# Fitting a minibinder to a bacterial dehydratase

A single tryptophan stands among several phenylalanines at the binding site of this target, the 3-hydroxyacyl-[acyl-carrier-protein] dehydratase from Paenibacillaceae. The binder has 88 residues. Every structure and binding verdict here comes from computation rather than experiment.

Target sequence: MEIPVTSVLPHRYPFLLIDRVTEVEPGVWARGYKNVSINEWFFQGHFPDEPIMPGVFIAEAMGQLGAFAIHKPDQAPSVGMIASMKEIKFNKPVGPGDRLDLFYEVMSHKGPFVKGNAQASVNGETVAKVAEMIVFLKGAEGK

Starting binder: GNDFYDFLDEFFENMGDMEKIIEMFEDTLDRLKELGVEVYGSFKMDDDYATLNFGIKGVDYEDLSEEAAELVIQASYLYLLLFDLKNQ

Structure prediction before any mutation:
Amino acid sequence: MEIPVTSVLPHRYPFLLIDRVTEVEPGVWARGYKNVSINEWFFQGHFPDEPIMPGVFIAEAMGQLGAFAIHKPDQAPSVGMIASMKEIKFNKPVGPGDRLDLFYEVMSHKGPFVKGNAQASVNGETVAKVAEMIVFLKGAEGK
Amino acid sequence: GNDFYDFLDEFFENMGDMEKIIEMFEDTLDRLKELGVEVYGSFKMDDDYATLNFGIKGVDYEDLSEEAAELVIQASYLYLLLFDLKNQ
Repeated sequence: MEIPVTSVLPHRYPFLLIDRVTEVEPGVWARGYKNVSINEWFFQGHFPDEPIMPGVFIAEAMGQLGAFAIHKPDQAPSVGMIASMKEIKFNKPVGPGDRLDLFYEVMSHKGPFVKGNAQASVNGETVAKVAEMIVFLKGAEGK
Repeated sequence: GNDFYDFLDEFFENMGDMEKIIEMFEDTLDRLKELGVEVYGSFKMDDDYATLNFGIKGVDYEDLSEEAAELVIQASYLYLLLFDLKNQ
């Protein structure tokens, strides 16, 4: 019998990296943003003396827009889980005080998988871009 | 579902520890190999940025079993994190 390892888990925090979705063309694209603050949980391990937003979470933020781009009205946002990346590029570091502006454009949608291209920028300058990202949507039907 | 959030718990607990992230990644790849799922990953350095790829080969994503899909998802997060840890 295994004992659950729940005593230090961050699951009490929502794993939603988008502060607002600002524009949606249903089934086609979405735009949104995240304000990056000094208190972000992902700075704890990255890095002790130089807070830099990990690329994995920049990618996650871009991928979450895939769920919003195809989100049905009145449903809670689905968790979009990254399943593949083609030509993902990280151009500039992102840190406390930055507003991360996000864009995701749907290329195809097959069952729970959404394929799209995406971009993240700070002050109009690209900080990350992906030519093709596949996102798996969990709970899209009933969540 | 539950497996992804269990993965995230371990991921967050260890995200600053490259040795543990490598172990998790290798374990995930071993499980994918046992399921017959081939993955690819590549990394190329340009003047100003790195370009990364990660995905599966030889089968469409919608044909993956649920177990395989969840492992591919875990592997992609670990792959990106390993890049973050190496590219400080």

Each step mutates the binder and is compared with the working design, the best so far.

## Step 1

Are tyrosine 49 to phenylalanine, phenylalanine 54 to leucine and isoleucine 73 to tryptophan expected to increase affinity?

Result: No; a large decrease is expected. On helix 3, Trp73 trades the target's Ala83 and Phe136 for Ile82, while binder Ser76 and Tyr77 lose hydrogen bonds to that residue's backbone. The bulky ring may crowd the helix. Both strand mutations keep their backbone pairing or packing partner.

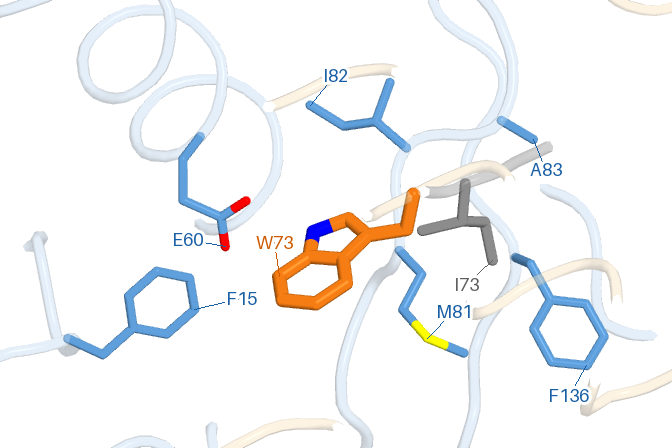
Isoleucine 73 to tryptophan near target Met81, Ile82, Ala83 and Phe136, with the old side chain gray, the new orange and the target blue. Only one of the repeated predictions is pictured each time, with dashes for its possible hydrogen bonds; the discussion ignores those that don't recur across predictions.

## Step 2

Are aspartate 9 to glutamate, glutamate 66 to aspartate and leucine 81 to lysine predicted to be enhancing, neutral or detrimental?

Result: Detrimental. Lys81 gains a hydrogen bond to target His46, but binder Asp84 nearby loses its bond to the target's Val56 backbone. The shorter Asp66 gives up a salt bridge to target Lys138. Position 9 makes no lasting contact either way.

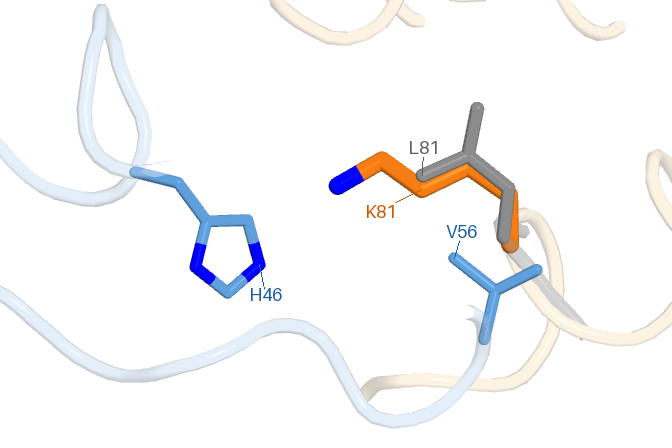
Leucine 81 to lysine beside target His46 and Val56.

## Step 3

Would glycine 16 to tyrosine and tyrosine 49 to glutamate hurt the binder's modelled grip?

Result: No, they would improve it, and both enter the working design. Where the loop glycine only grazed the target, Tyr16 rests against its Gln44 and Gly45 and hydrogen-bonds to its Phe42 backbone. On strand 2, Glu49 adds charge pairing to the existing contact with target Lys89 and bonds to target Asn91. Either mutation could supply the gain.

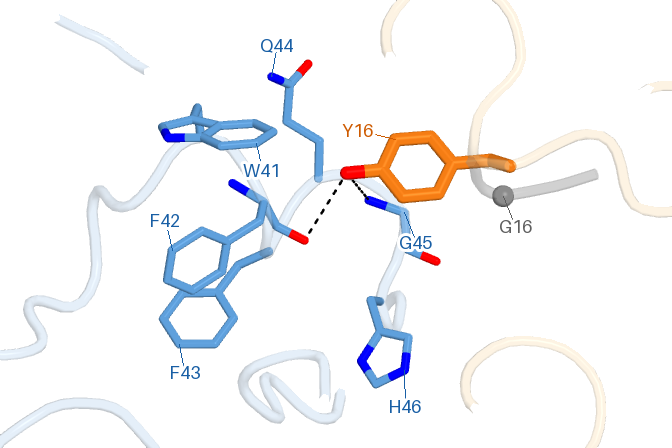
Glycine 16 to tyrosine near target Phe42, Gln44 and Gly45.

## Step 4

What would you predict for phenylalanine 4 to leucine, glutamate 49 to arginine and phenylalanine 54 to leucine?

Result: A decline. Leu4, on helix 1, leaves the target's hydrophobic Phe15, Val79 and Met81 for Lys138. Arg49 forfeits the salt bridge, putting a positive charge near target Lys89, which probably disfavors it. Leu54 stays paired with target Met85.

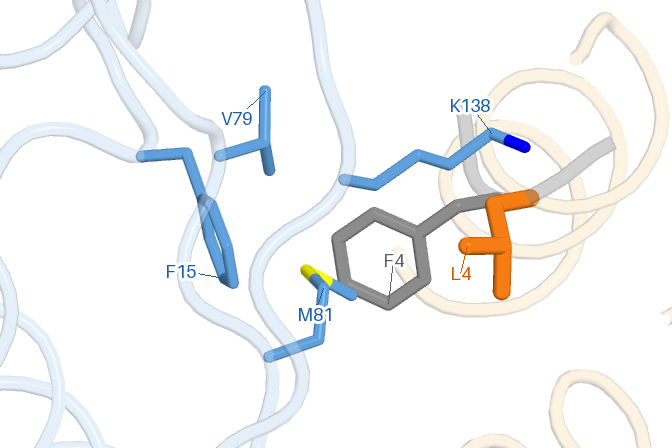
Phenylalanine 4 to leucine with target Phe15, Val79, Met81 and Lys138.

## Step 5

With tyrosine 61 to asparagine and glutamate 70 to aspartate, is predicted binding tightened or loosened?

Result: Seemingly neither. Asn61, in a loop, keeps the target's Phe113 and Ile134 but lets go of Ala83 and Ser84. Asp70 loses the salt bridge to target Lys138. These contacts appear dispensable.

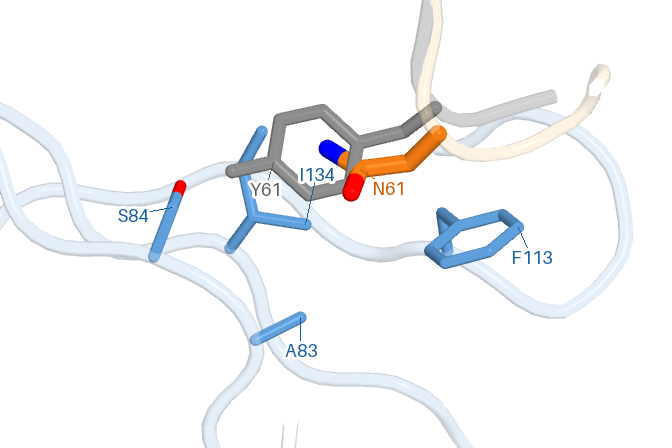
Tyrosine 61 to asparagine near target Ala83, Ser84, Phe113 and Ile134.

## Step 6

Are phenylalanine 12 to tyrosine, tyrosine 61 to glutamine and aspartate 84 to histidine expected to raise affinity?

Result: No; a steep drop is expected. Asp84, late in helix 3, accepts hydrogen bonds from the target's Gly55 and Val56 backbone, a good fit for a carboxylate at the start of a target helix. His84 keeps only Gly55, making it the likeliest cause. Tyr12 retains its aromatic partners, while Gln61 holds only target Phe113.

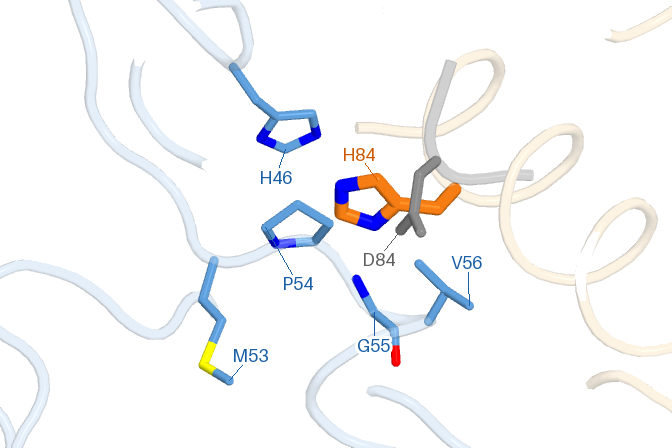
Aspartate 84 to histidine near target His46, Pro54, Gly55 and Val56.

## Step 7

How would you classify the predicted effect of tyrosine 5 to aspartate and phenylalanine 12 to leucine?

Result: Neutral. Asp5 drops a hydrogen bond to target His11. Leu12 keeps target Trp41 but loses Phe15 and Phe57, suggesting that this part of helix 1 tolerates a smaller hydrophobic residue.

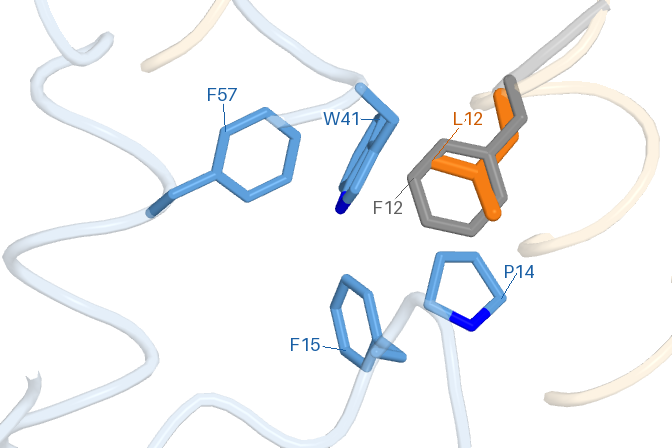
Phenylalanine 12 to leucine among target Phe15, Trp41 and Phe57.

## Step 8

Would glutamate 49 to glutamine and leucine 80 to glutamate hurt modelled binding?

Result: Yes, they would weaken it greatly. Leu80, on helix 3, nestles against the target's Val56, Met85 and Phe90. Glu80 keeps those neighbors and adds a backbone hydrogen bond, but burying a charge there is probably costly. Gln49 also loses the salt bridge to target Lys89.

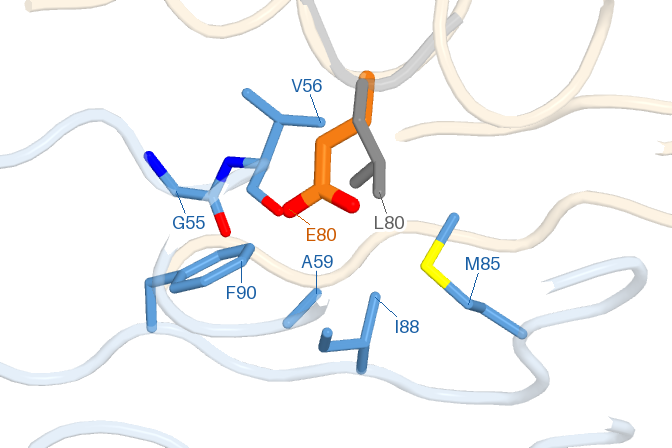
Leucine 80 to glutamate among target Gly55, Val56, Met85 and Phe90.

## Step 9

What predicted outcome would you anticipate from leucine 52 to glutamate and aspartate 84 to glutamate?

Result: A sharp decline. Leu52 pairs its backbone with the target's Glu87 and Ile88 and leans on Phe90; Glu52 loses all three, and binder Ala50 comes unpaired too. The longer Glu84 keeps the bond to target Gly55 but misses Val56 and His46. Either disruption could account for the fall.

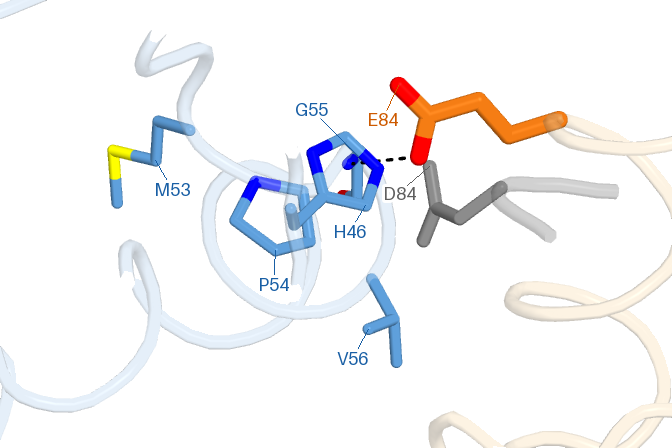
Aspartate 84 to glutamate near target His46, Pro54, Gly55 and Val56.

## Step 10

Do phenylalanine 54 to isoleucine, glutamate 70 to valine and glutamine 88 to phenylalanine tighten or loosen predicted binding?

Result: They loosen it, by the look of it. Ile54 still pairs with target Met85, and Phe88 still meets target Phe47. Val70 loses a salt bridge that seemed expendable in step 5, so the contacts offer no clear explanation.

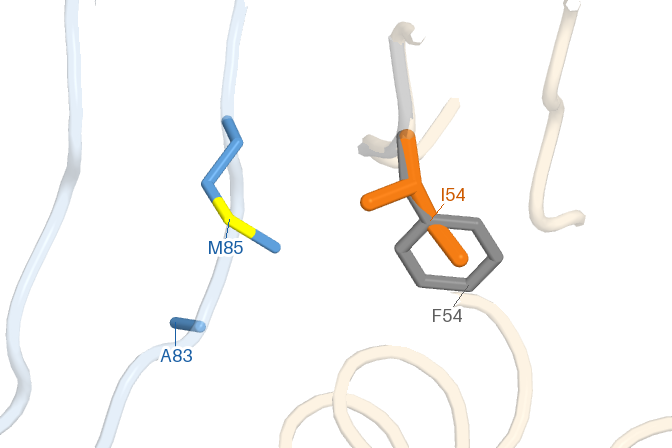
Phenylalanine 54 to isoleucine beside target Ala83 and Met85.

## Step 11

Are leucine 8 to phenylalanine and leucine 80 to phenylalanine expected to increase affinity?

Result: No; a decrease is expected. Phe8 loses target Phe15, as does binder Phe4. Phe80 exchanges target Phe90 for Ile88. Both rings may be too bulky to sit as the leucines do.

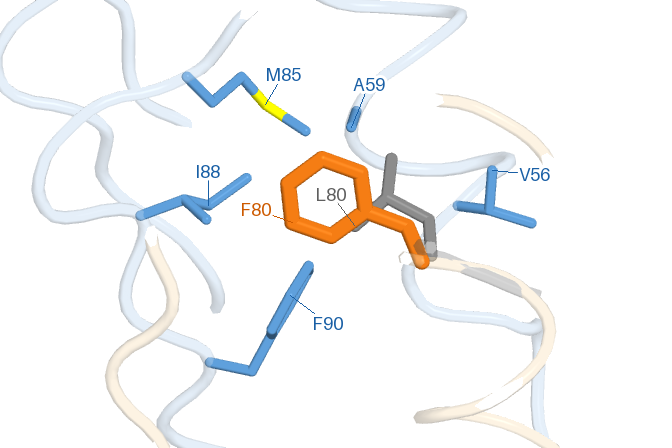
Leucine 80 to phenylalanine among target Val56, Met85, Ile88 and Phe90.

## Step 12

Are glycine 1 to aspartate, tyrosine 16 to isoleucine and tyrosine 77 to tryptophan predicted to be enhancing, neutral or detrimental?

Result: Strongly detrimental. Trp77 still bonds to target Glu60 but leaves Ile82 for Phe15, Val56 and Phe57. Tyrosine's hydroxyl, able to both donate and accept, probably bridges Glu60 and the Ile82 backbone better. Ile16 cannot make the bond to target Phe42, and position 1 remains peripheral.

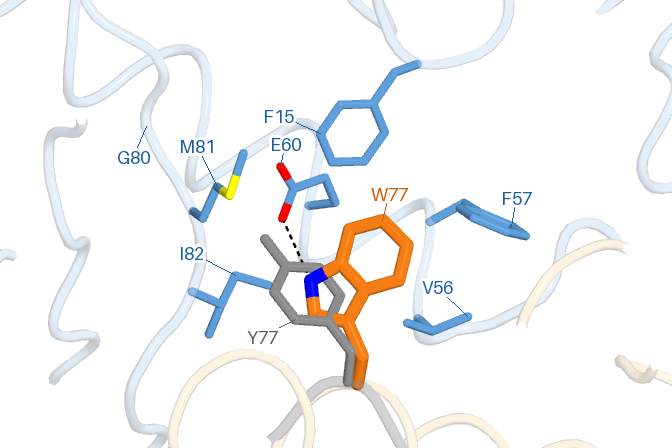
Tyrosine 77 to tryptophan near target Phe15, Phe57, Glu60 and Ile82.

## Step 13

Would tyrosine 5 to tryptophan and glutamate 62 to isoleucine hurt the modelled grip?

Result: No, it should hold steady. Trp5 loses the bond to target His11, again at no apparent cost. Ile62, like the glutamate, only brushes the target around Lys110 and Phe113.

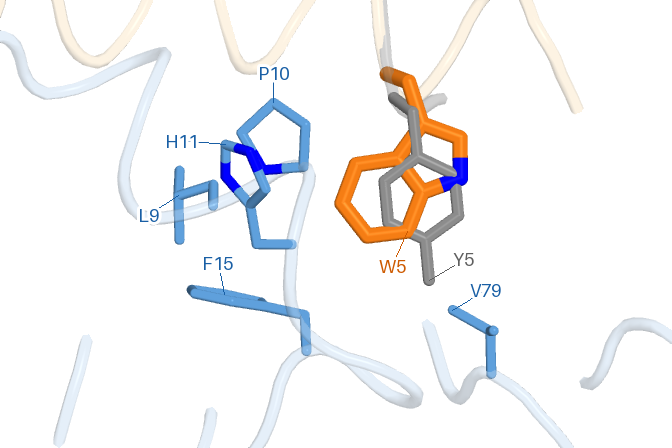
Tyrosine 5 to tryptophan near target Pro10, His11 and Phe15.

## Step 14

What would you predict for glutamate 49 to glutamine, glutamate 66 to aspartate and leucine 80 to glutamine?

Result: A decline. Salt bridges to target Lys89 and Lys138 disappear, and Gln80 loses target Phe90. The drop is milder than in step 8, consistent with a hydrophobic pocket tolerating an amide better than a charge.

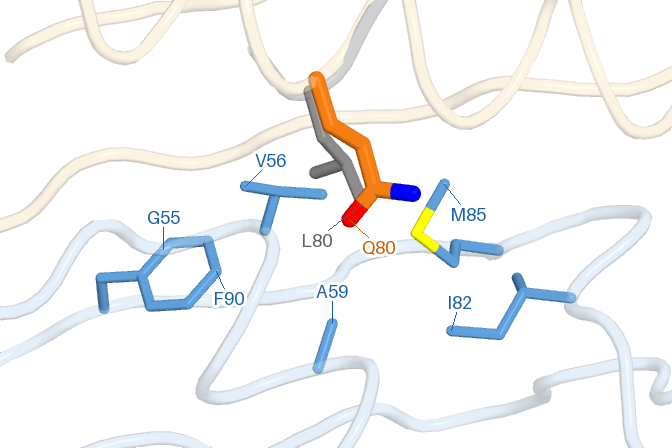
Leucine 80 to glutamine among target Val56, Met85 and Phe90.

## Step 15

With leucine 8 to tyrosine, alanine 50 to tryptophan and glutamine 88 to valine, is predicted binding tightened or loosened?

Result: Loosened, it seems. Trp50 adds nothing to its backbone pairing with target Phe90, and Val88 scarcely reaches target Phe47. Tyr8 keeps target Phe15, but binder Phe4 loses it, echoing step 11: a ring at position 8 may displace its neighbor.

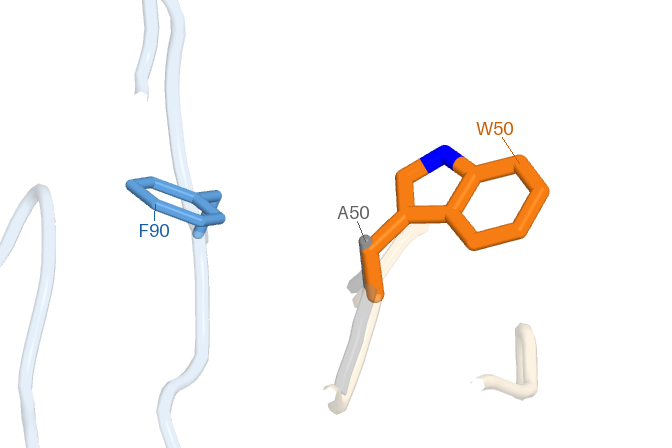
Alanine 50 to tryptophan beside target Phe90.

## Step 16

Are glycine 1 to glutamine and glutamate 66 to lysine expected to increase affinity?

Result: No; no change is expected. Neither new residue holds the target, and binder Glu70 also loses its salt bridge to target Lys138. With both bridges gone, that lysine looks unimportant, so the losses in steps 2 and 14 probably arise elsewhere.

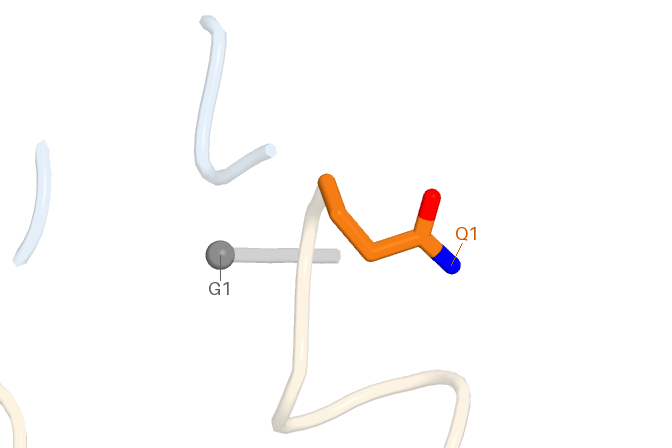
Glycine 1 to glutamine, with the old binder laid onto the new pose and no target residue close enough to draw.

## Step 17

How would you classify the predicted effect of isoleucine 73 to alanine, leucine 81 to methionine and lysine 86 to arginine?

Result: Enhancing, and all three enter the working design. Ala73 keeps the target's Met81 and Ala83 but releases Phe136, which binder Glu66 now touches. A smaller side chain may let helix 3 settle closer, fitting step 1, though its effect is not isolated. Binder Met81 only grazes the target, and Arg86 makes no lasting contact.

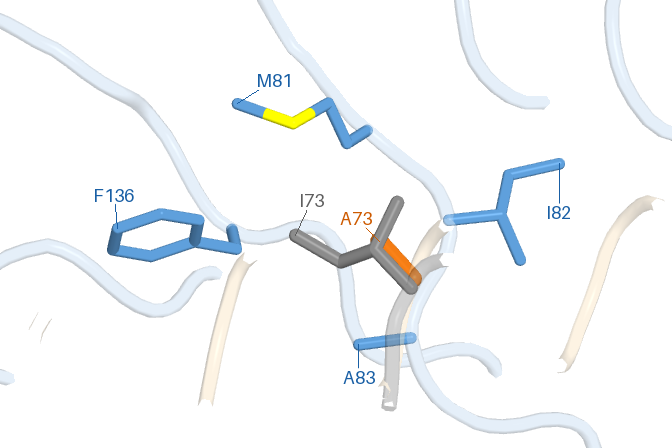
Isoleucine 73 to alanine near target Met81, Ala83 and Phe136.

## Step 18

Would phenylalanine 11 to tyrosine, tyrosine 77 to methionine and leucine 80 to phenylalanine hurt modelled binding?

Result: Yes, they would weaken it. Lacking a hydroxyl, Met77 loses both hydrogen bonds and touches only target Phe15. Phe80 again gives up target Phe90. Tyr11's firmer contact with target Phe57 evidently does not compensate.

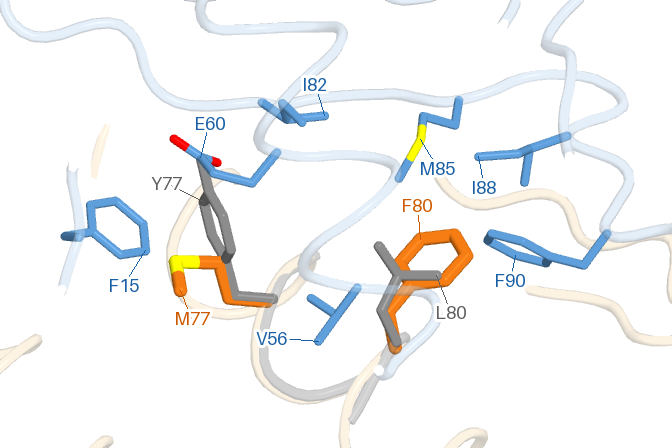
Tyrosine 77 to methionine and leucine 80 to phenylalanine near target Phe15, Glu60, Ile82 and Phe90.

## What the target wants

The best design comes from step 17. It carries Tyr16, Glu49, Ala73, Met81 and Arg86, has a confidently modelled interface and is predicted to bind far better than the start.

Final binder: GNDFYDFLDEFFENMYDMEKIIEMFEDTLDRLKELGVEVYGSFKMDDDEATLNFGIKGVDYEDLSEEAAELVAQASYLYLMLFDLRNQ

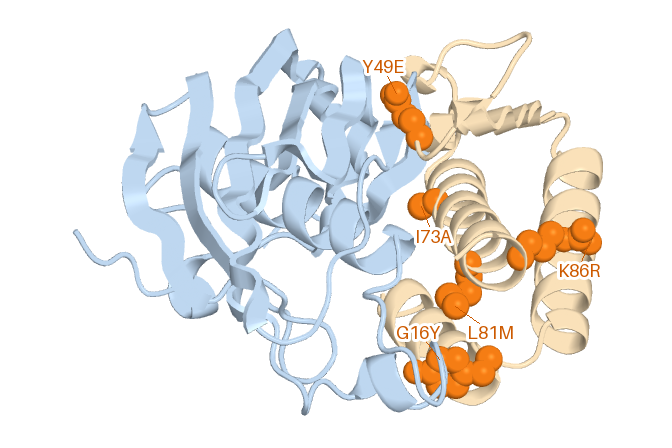
The whole final complex, target pale blue and binder pale orange, with side chains that differ from the start as orange spheres.

Because the mutations come in groups, individual preferences are inferences. On binder helix 3, the predictions favor a small residue at 73, tyrosine at 77 for target Glu60 and Ile82, leucine at 80 for the hydrophobic pocket, and aspartate at 84 for the target's Gly55 and Val56 backbone. On strand 2, they favor intact backbone pairing, with leucine at 52, phenylalanine at 54 and glutamate at 49 facing target Lys89. Binder Phe4 and Leu8 cover target Phe15, while Tyr16 reaches the target's Phe42 backbone.

Binder positions 1, 5, 62 and 66 look permissive. The predictions argue against bulky rings at 8, 73 and 80, polar or charged side chains at 52 and 80, and replacing Tyr77 or Asp84.